The binder covered a largely helical surface of the bacterial enamine deaminase RidA, where a nonpolar patch lay among acidic and basic side chains. All structures and outcomes described here came from computational prediction, and none was measured in an experiment.

Target sequence: MTKRAVDTGLPAIAGRPIQWATIADGILYTAQLPLRADGSFETGDIGLQTALTLSNLRRTVEAAGGTLADVTQVLVYLPDARDFAGMNAVYGPYFSEPYPNRAVFITGLVVPGARIEIVAYAHIGRAVRPAGRATPKAGAAAKRHRNAAKDKTPGRRRR

Starting minibinder, 81 residues: SARKKAKKEIDEFVDNRKEVKSLEEALEFLEELKKLVKKLGGEMEVRKFKENMYLVKIYPPDKGKKKSNSPIVFLLRIKEE

Computed backbone of the complex, before any changes:
């Protein structure tokens, strides 16, 4: 298995040798910031920043073929300990049992105005072929005949 | 898939993030969003998060399930209280 970048749909970080997410051997590696779709950062309330950061995590995991239920660990970095309560109040609704392992640290962040950065790991299983069943290509050809134009685009599942 | 398209449409609505100037505008935004979510087969919950902020949680359609392990969540802010 080789490492690959995940096409997350998040705005690229021009000129920097980094990816928002990579995956190797079914393990997703990502760091997330309160990044808006236009490339700017949310610099306001910790609740808004946390919500945007976790929404970016959701989209990243989904782009890799998983869901937030596949997140195994979340490392939360806050410049100000006083933001712990506000961050925590937004965090819970994104997850359900069993929750990811989690640690929260106090440290400076390099993006001006950022009050949160998250590093997360997810275990994204590969598509499991059903035992003893026809391959999806044989069945997909029959289904594809009905919806051929919509299913033929190589990148149609992702932007 | 219809589920993926539903999530994308809701995400685009949310990504255009609407800062509203009043509770009346917030209710209009939420009513429009609720109609979209219902049209797509999902469910929506709203609760007051704190003054001038509401937490919105959306469960996209999930084959007979009422709740999803990957909900769409955001905060709706009423600007200039």

The binder's strands lay across the target's G47, L48, A89, V90, P93 and Y94. Its first helix formed salt bridges with the target's R58, R59 and E62, and one of its loops reached the target's T67 and A69. Each candidate was made from the best design so far, called the baseline, and compared with it. All changes refer to binder residues.

Candidate 1 carried F49M/I72L/V73A, and computed binding went down sharply. In the binder, F49 had rested on the target's A89 and V90, V73 had sat against its P93 and Y94, and I72 had grazed its R58. Afterwards the binder could not be placed reliably. Losing a ring and shortening a valine may have thinned the nonpolar contact, though no change was isolated.

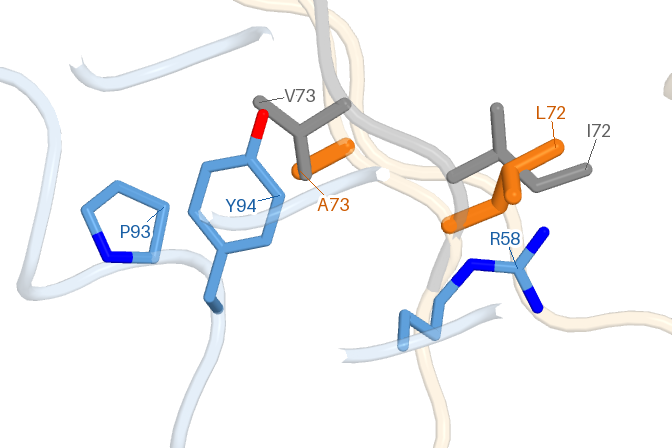
V73A and I72L near the target's R58, P93 and Y94, with old side chains in gray, new ones in orange and target residues in blue. The close-ups each come from a single predicted structure, whose polar contacts are dashed; a bond that most other predictions lack is treated as absent in the text.

With M53H/I72D/F74W, candidate 2, the modelled interface deteriorated severely. The binder's M53 had lain against the target's D45 and L48, while I72 and F74 had only brushed the target's R58 and Y94, respectively. Two nonpolar side chains became polar or charged and a ring grew larger, but no dependable pose remained to show which mattered.

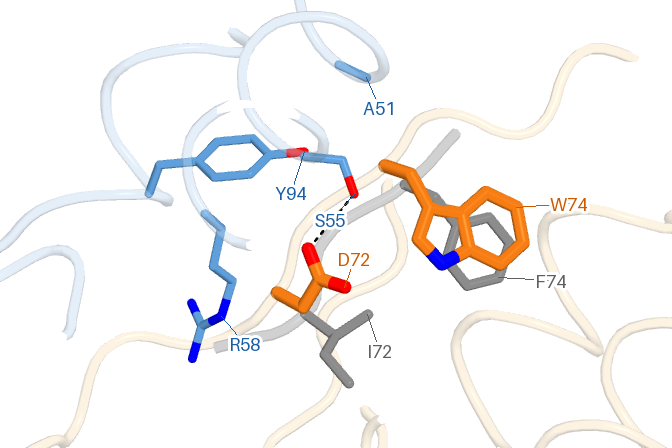
I72D and F74W with the target's A51, S55, R58 and Y94.

Candidate 3, R17W/F49E/K57H, brought a large fall in computed binding and an uncertain placement. It removed the binder's R17 from near the like-charged target R36, but also put an acid where a ring had covered the target's A89 and V90. The lysine that had hydrogen-bonded to the backbone of target P93 went too. Charge on the nonpolar patch was one plausible cost.

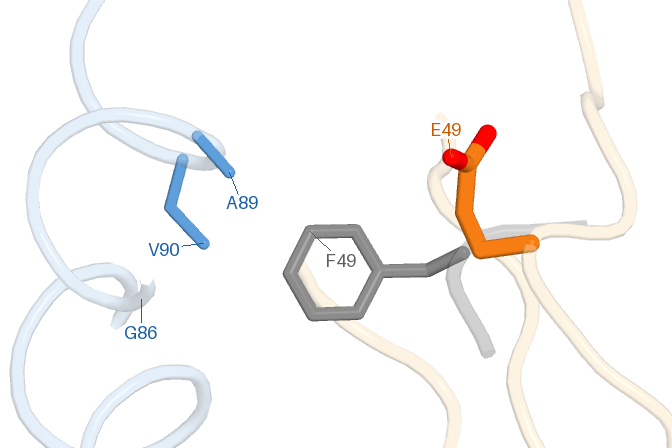
F49E laid onto the baseline pose, beside the target's G86, A89 and V90.

In candidate 4, D11G/L55V/K57P, the modelled interface became far worse. The binder's D11 had formed salt bridges with the target's R58 and R59, and its L55 and K57 had both leaned on target P93. No clear pose survived. Besides giving up those side chains, the changes may have disturbed the fold, since glycine tends to weaken helices and proline to interrupt strands.

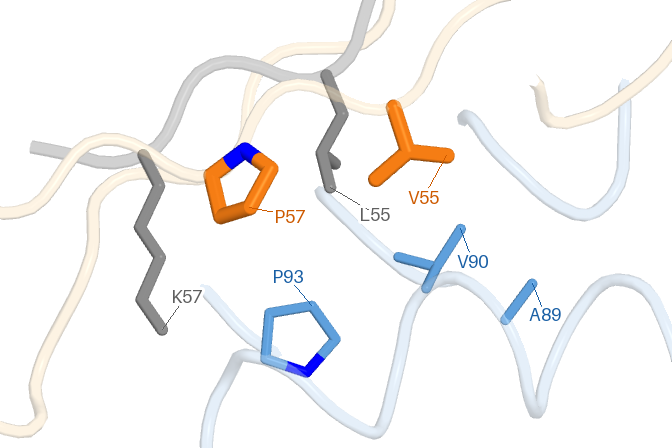
K57P and L55V with the target's A89, V90 and P93.

Candidate 5 combined D15Q/F49M/F74T, and computed binding dropped steeply. Glutamine lacked the charge that had paired the binder's D15 with target R59. The other changes removed one ring from the target's A89 and V90 and another that had lightly touched its Y94. The new complex was too uncertain to divide the blame.

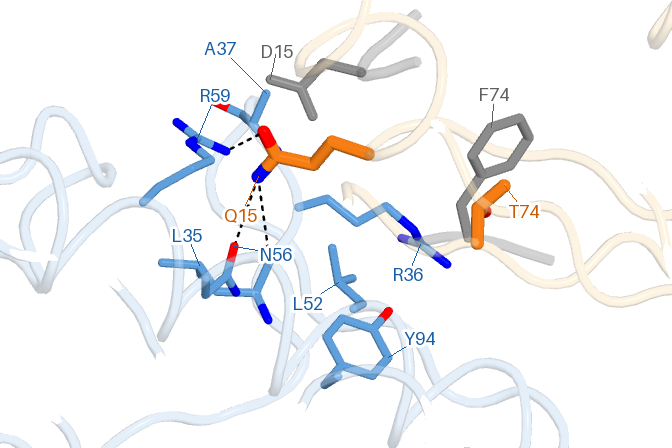
D15Q and F74T with the target's L35, R36, A37, L52, N56, R59 and Y94.

L75N stood alone in candidate 6, and the modelled interface deteriorated greatly. The leucine, on the binder's third strand, had fitted against the target's G47 and L48, whereas the asparagine version found no reliable pose. The two side chains are similar in size, so the likely problem was a polar amide on a surface offering it little hydrogen bonding.

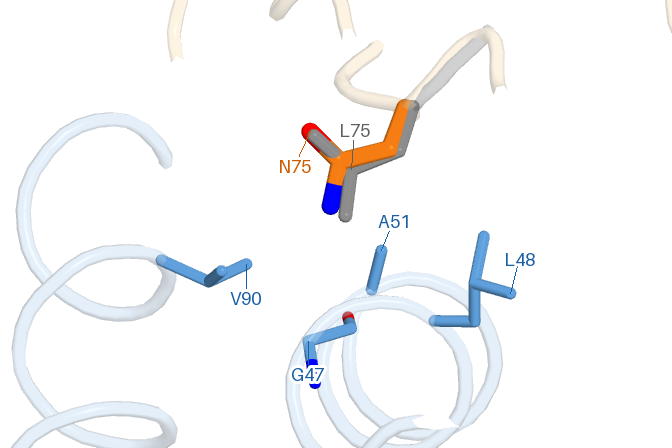
L75N laid onto the baseline pose, with the target's G47, L48, A51 and V90.

Candidate 7, L55P, sent computed binding far down. The leucine had reached from the binder's second strand to target P93, and without it the docking was uncertain. Proline lacks a backbone NH and restricts the chain's shape, so damage to the sheet may have counted as much as the lost contact.

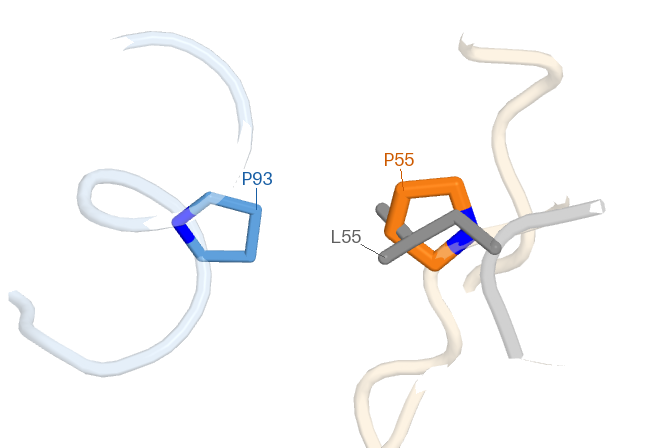
L55P beside the target's P93.

Candidate 8 introduced K4E/F49S/L75F, with a severe deterioration of the modelled interface. The binder's K4 had made no lasting contact, but F49 had covered the target's A89 and V90, and L75 the target's G47 and L48. Serine may have left a gap at one site and phenylalanine crowded the other, although there was no trustworthy pose to confirm either.

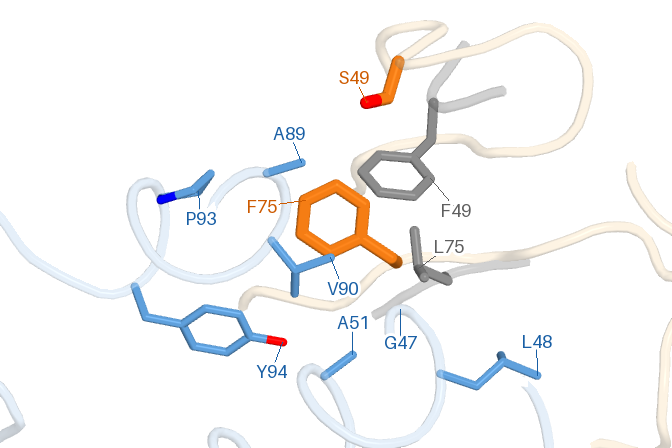
L75F and F49S with the target's G47, L48, A51, A89, V90, P93 and Y94.

Under V73W, candidate 9, computed binding went down. The binder's valine had nestled against the target's P93 and Y94 while its backbone hydrogen-bonded to the target's S55 and Y94. With tryptophan the placement became unclear, perhaps because so large a ring did not fit where the strand ran close to the target.

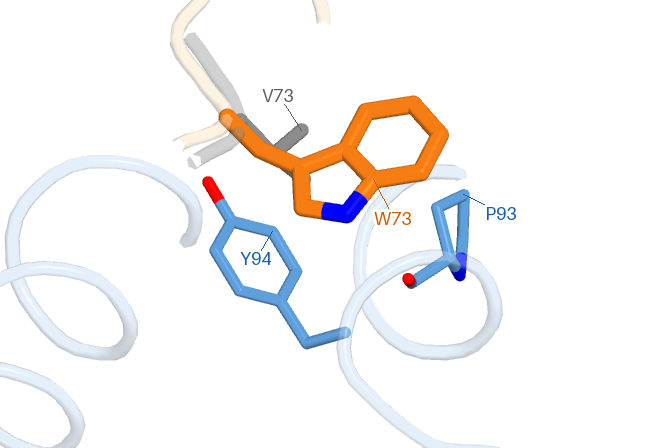
V73W with the target's P93 and Y94.

Candidate 10 was M53D/L55I/I72E, and the modelled interface deteriorated. Aspartate replaced a methionine that had touched the target's D45 and L48, isoleucine altered the shape offered to target P93, and glutamate arrived near target R58. No convincing pose emerged. Repulsion between binder D53 and target D45 was one possible contributor.

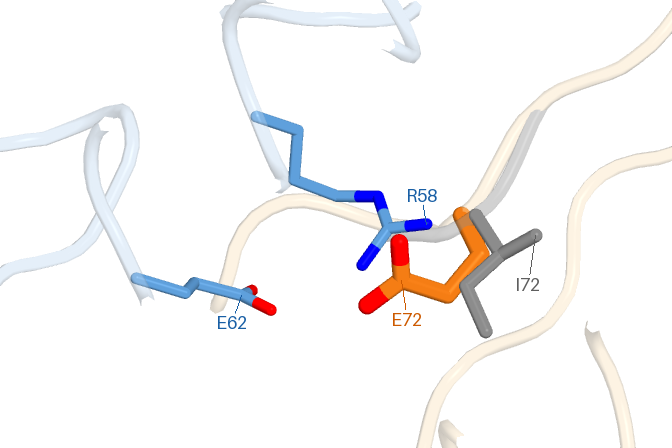
I72E laid onto the baseline pose, near the target's R58 and E62.

Candidate 11 made the single change R17K, and computed binding went up. The arginine, in a binder loop, had sat close to target R36, whereas the lysine kept no regular contact with the target. Both are positive, so any relief of repulsion presumably came from where the charge sat. The backbone hydrogen bond from binder V73 to target S55 was lost despite the gain. This candidate became the baseline, carrying R17K forward.

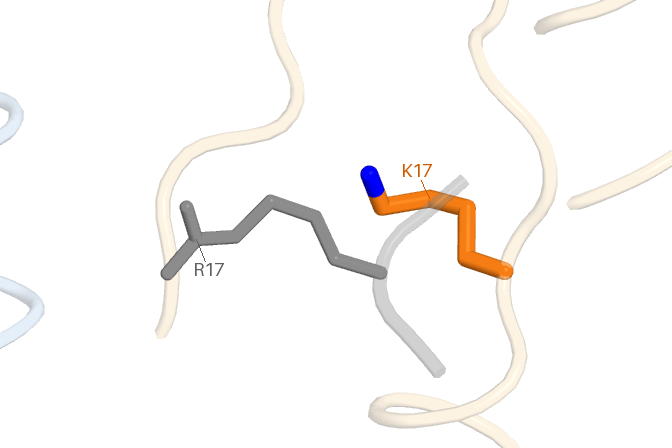
R17K with the old binder laid onto the new pose and no target residue near enough to draw.

I72D, candidate 12, made the modelled interface much worse. In the new baseline the binder's I72 lay against target R58. An aspartate might have been expected to pair with that arginine, yet the binder lost its defined placement. The isoleucine may have suited the nonpolar stem of the arginine, or supported its own strand, a conformation that aspartate favors much less.

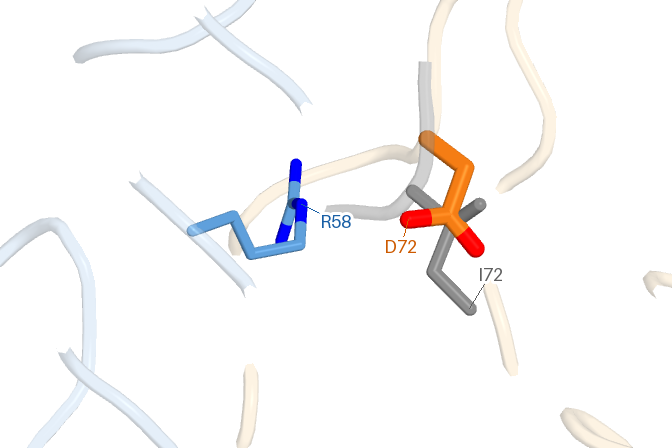
I72D beside the target's R58.

Candidate 13, N69T, left computed binding about level. The binder's asparagine had rested on target A69, and the threonine only skimmed the target's T67, L68 and A69. Close contact at this loop position therefore seemed to contribute little.

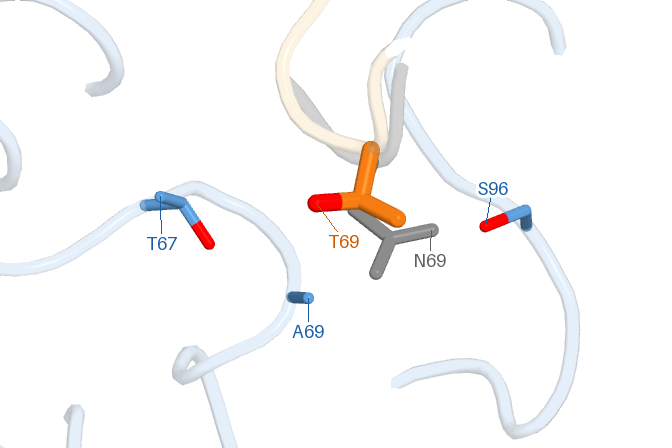
N69T with the target's T67, A69 and S96.

With K50E in candidate 14, computed binding fell heavily. The binder's K50 had formed a salt bridge with target D45, and the glutamate version could not be docked with any certainty. Reversing the charge probably turned an attraction into a repulsion, though the two effects were not separated.

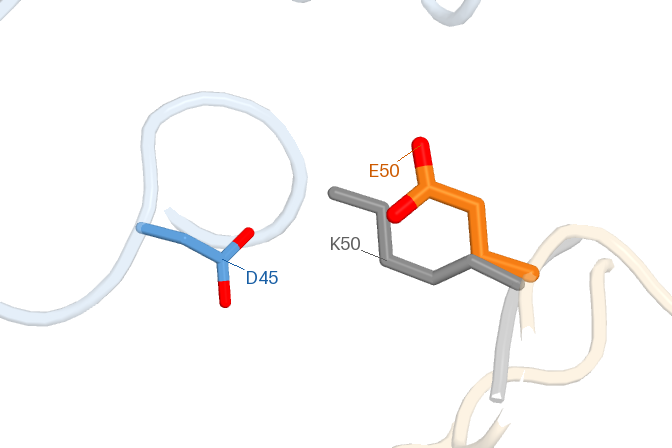
K50E beside the target's D45.

Candidate 15 carried K7F/F29H/S70D, and its modelled interface deteriorated. Binder F7 lay against the target's R58 and E62 but lacked the lysine's salt bridge to E62. Binder S70 had hydrogen-bonded to target E62 and the backbone of target L68, and aspartate traded those bonds for one to target T67, possibly also repelling E62. Binder position 29 had no stable contact before or after. Elsewhere, binder N69 left target A69 and binder V73 regained its bond to target S55. The loss could not be assigned to one change.

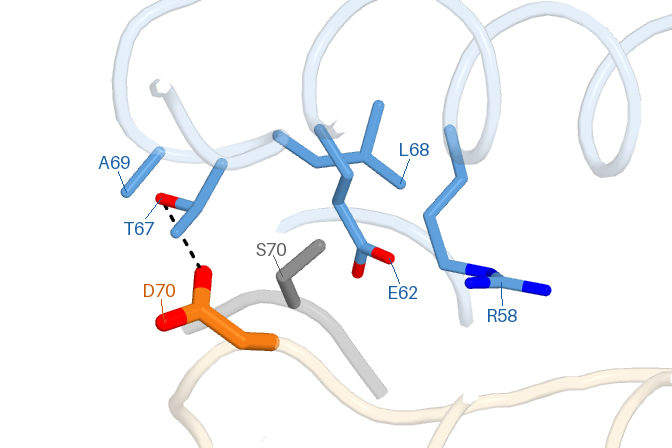
S70D with the target's R58, E62, T67, L68 and A69.

For candidate 16, K4E/M53Y/N69R, computed binding declined. Binder Y53 only grazed the target's D45, G47 and L48, binder R69 lost touch with target A69, and binder position 4 gave up a faint contact with target N147. The pose shifted, breaking the links from binder K50 to target D45 and from binder K57 to the backbone of target P93. In exchange, binder D15 met target A37, binder R77 paired with target D45, and binder D11 was no longer near the like-charged target E62. Those gains apparently did not cover the losses.

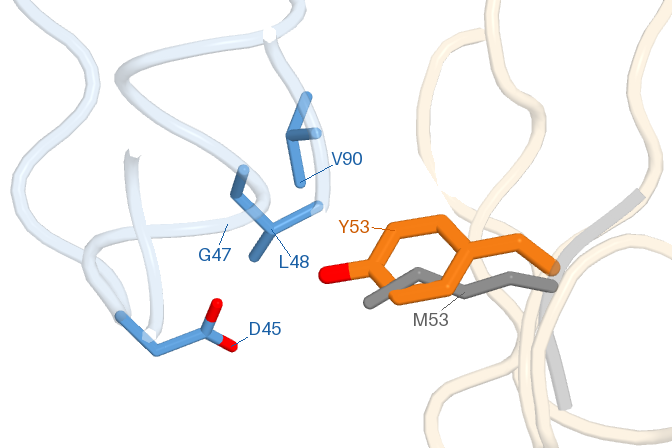
M53Y with the old binder laid onto the new pose, near the target's D45, G47, L48 and V90.

Candidate 17, K8R/E12N/F49L, gave a poorer modelled interface. Binder positions 8 and 12 had no lasting target contact in either form, while L49 only just reached the target's A89 and V90. Binder M53 also slipped off target D45, and binder K7 came near the like-charged target R58. The missing ring was the most direct explanation, though it was not tested alone.

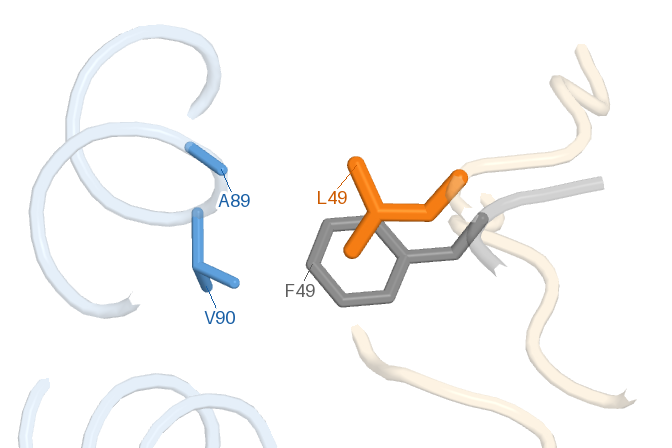
F49L with the target's A89 and V90.

Candidate 18 combined K7V/N52D/N69D, and computed binding went up sharply. Binder V7 only brushed the target's R58 and E62, and binder R3 took over the salt bridge to E62 that K7 had made. Binder D11 also ceased to sit close to that target acid. The binder's D69 rested on target A69 as the asparagine had, and its position 52 still made no regular contact. A better arrangement of charges around target E62 was a plausible cause. All three changes joined R17K in the new baseline.

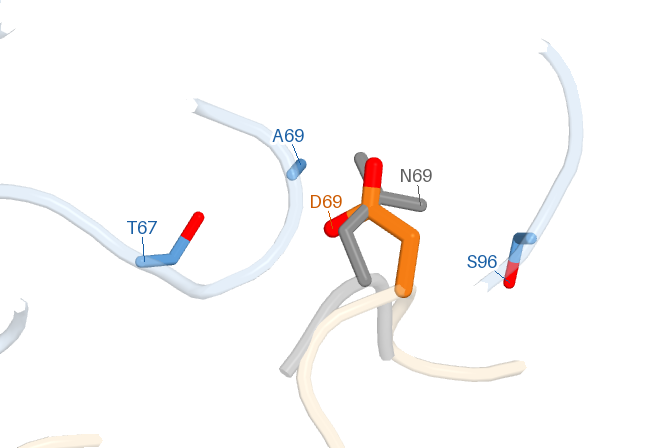
N69D with the target's T67, A69 and S96.

Candidate 19 applied the reversal D69N, and computed binding was essentially unchanged. The aspartate had lain against target A69, while the asparagine lightly touched the target's A69 and S96. This suggested that the preceding gain came mainly from K7V, N52D or both. The baseline kept D69.

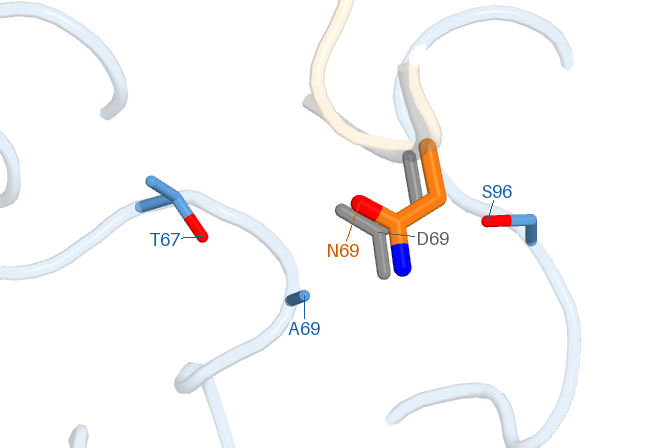
D69N with the target's T67, A69 and S96.

The best design overall was candidate 18, which differed from the start by K7V/R17K/N52D/N69D. Its predicted binding was far better, and its interface was modelled with confidence.

Final sequence: SARKKAVKEIDEFVDNKKEVKSLEEALEFLEELKKLVKKLGGEMEVRKFKEDMYLVKIYPPDKGKKKSDSPIVFLLRIKEE

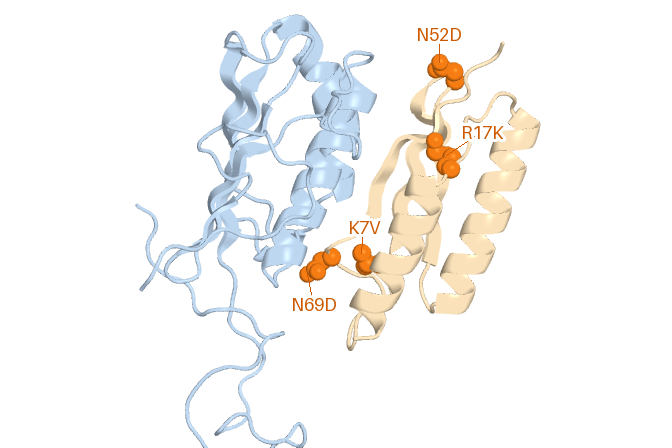
The whole final complex, with the target in pale blue, the binder in pale orange and side chains that differ from the start as orange spheres.

The predictions favored a binder that laid nonpolar strand residues across the target's helices. That meant a ring at binder position 49 over target A89 and V90, methionine at 53 against target L48, and leucine at 55 on target P93. The third strand offered isoleucine at 72 to target R58, a compact valine at 73 to target P93 and Y94, and leucine at 75 to target G47, L48 and A51. Single changes supported the choices at 55, 72, 73 and 75, whereas the evidence for 49 and 53 came only from combinations.

Around that core, the predictions favored complementary charge, most clearly a positive side chain at binder position 50 facing target D45. The best design also paired its D11 with target R58 and R59, its D15 with target R59 and its R3 with target E62, and kept the hydrogen bonds of its K57 and S70. Lysine was preferred to arginine at binder position 17, while position 69 tolerated asparagine, threonine or aspartate. By the same predictions, the things to avoid in the binder were proline in the second strand, a bulky ring at 73, an acid at 50 or 72, and a polar side chain at 75.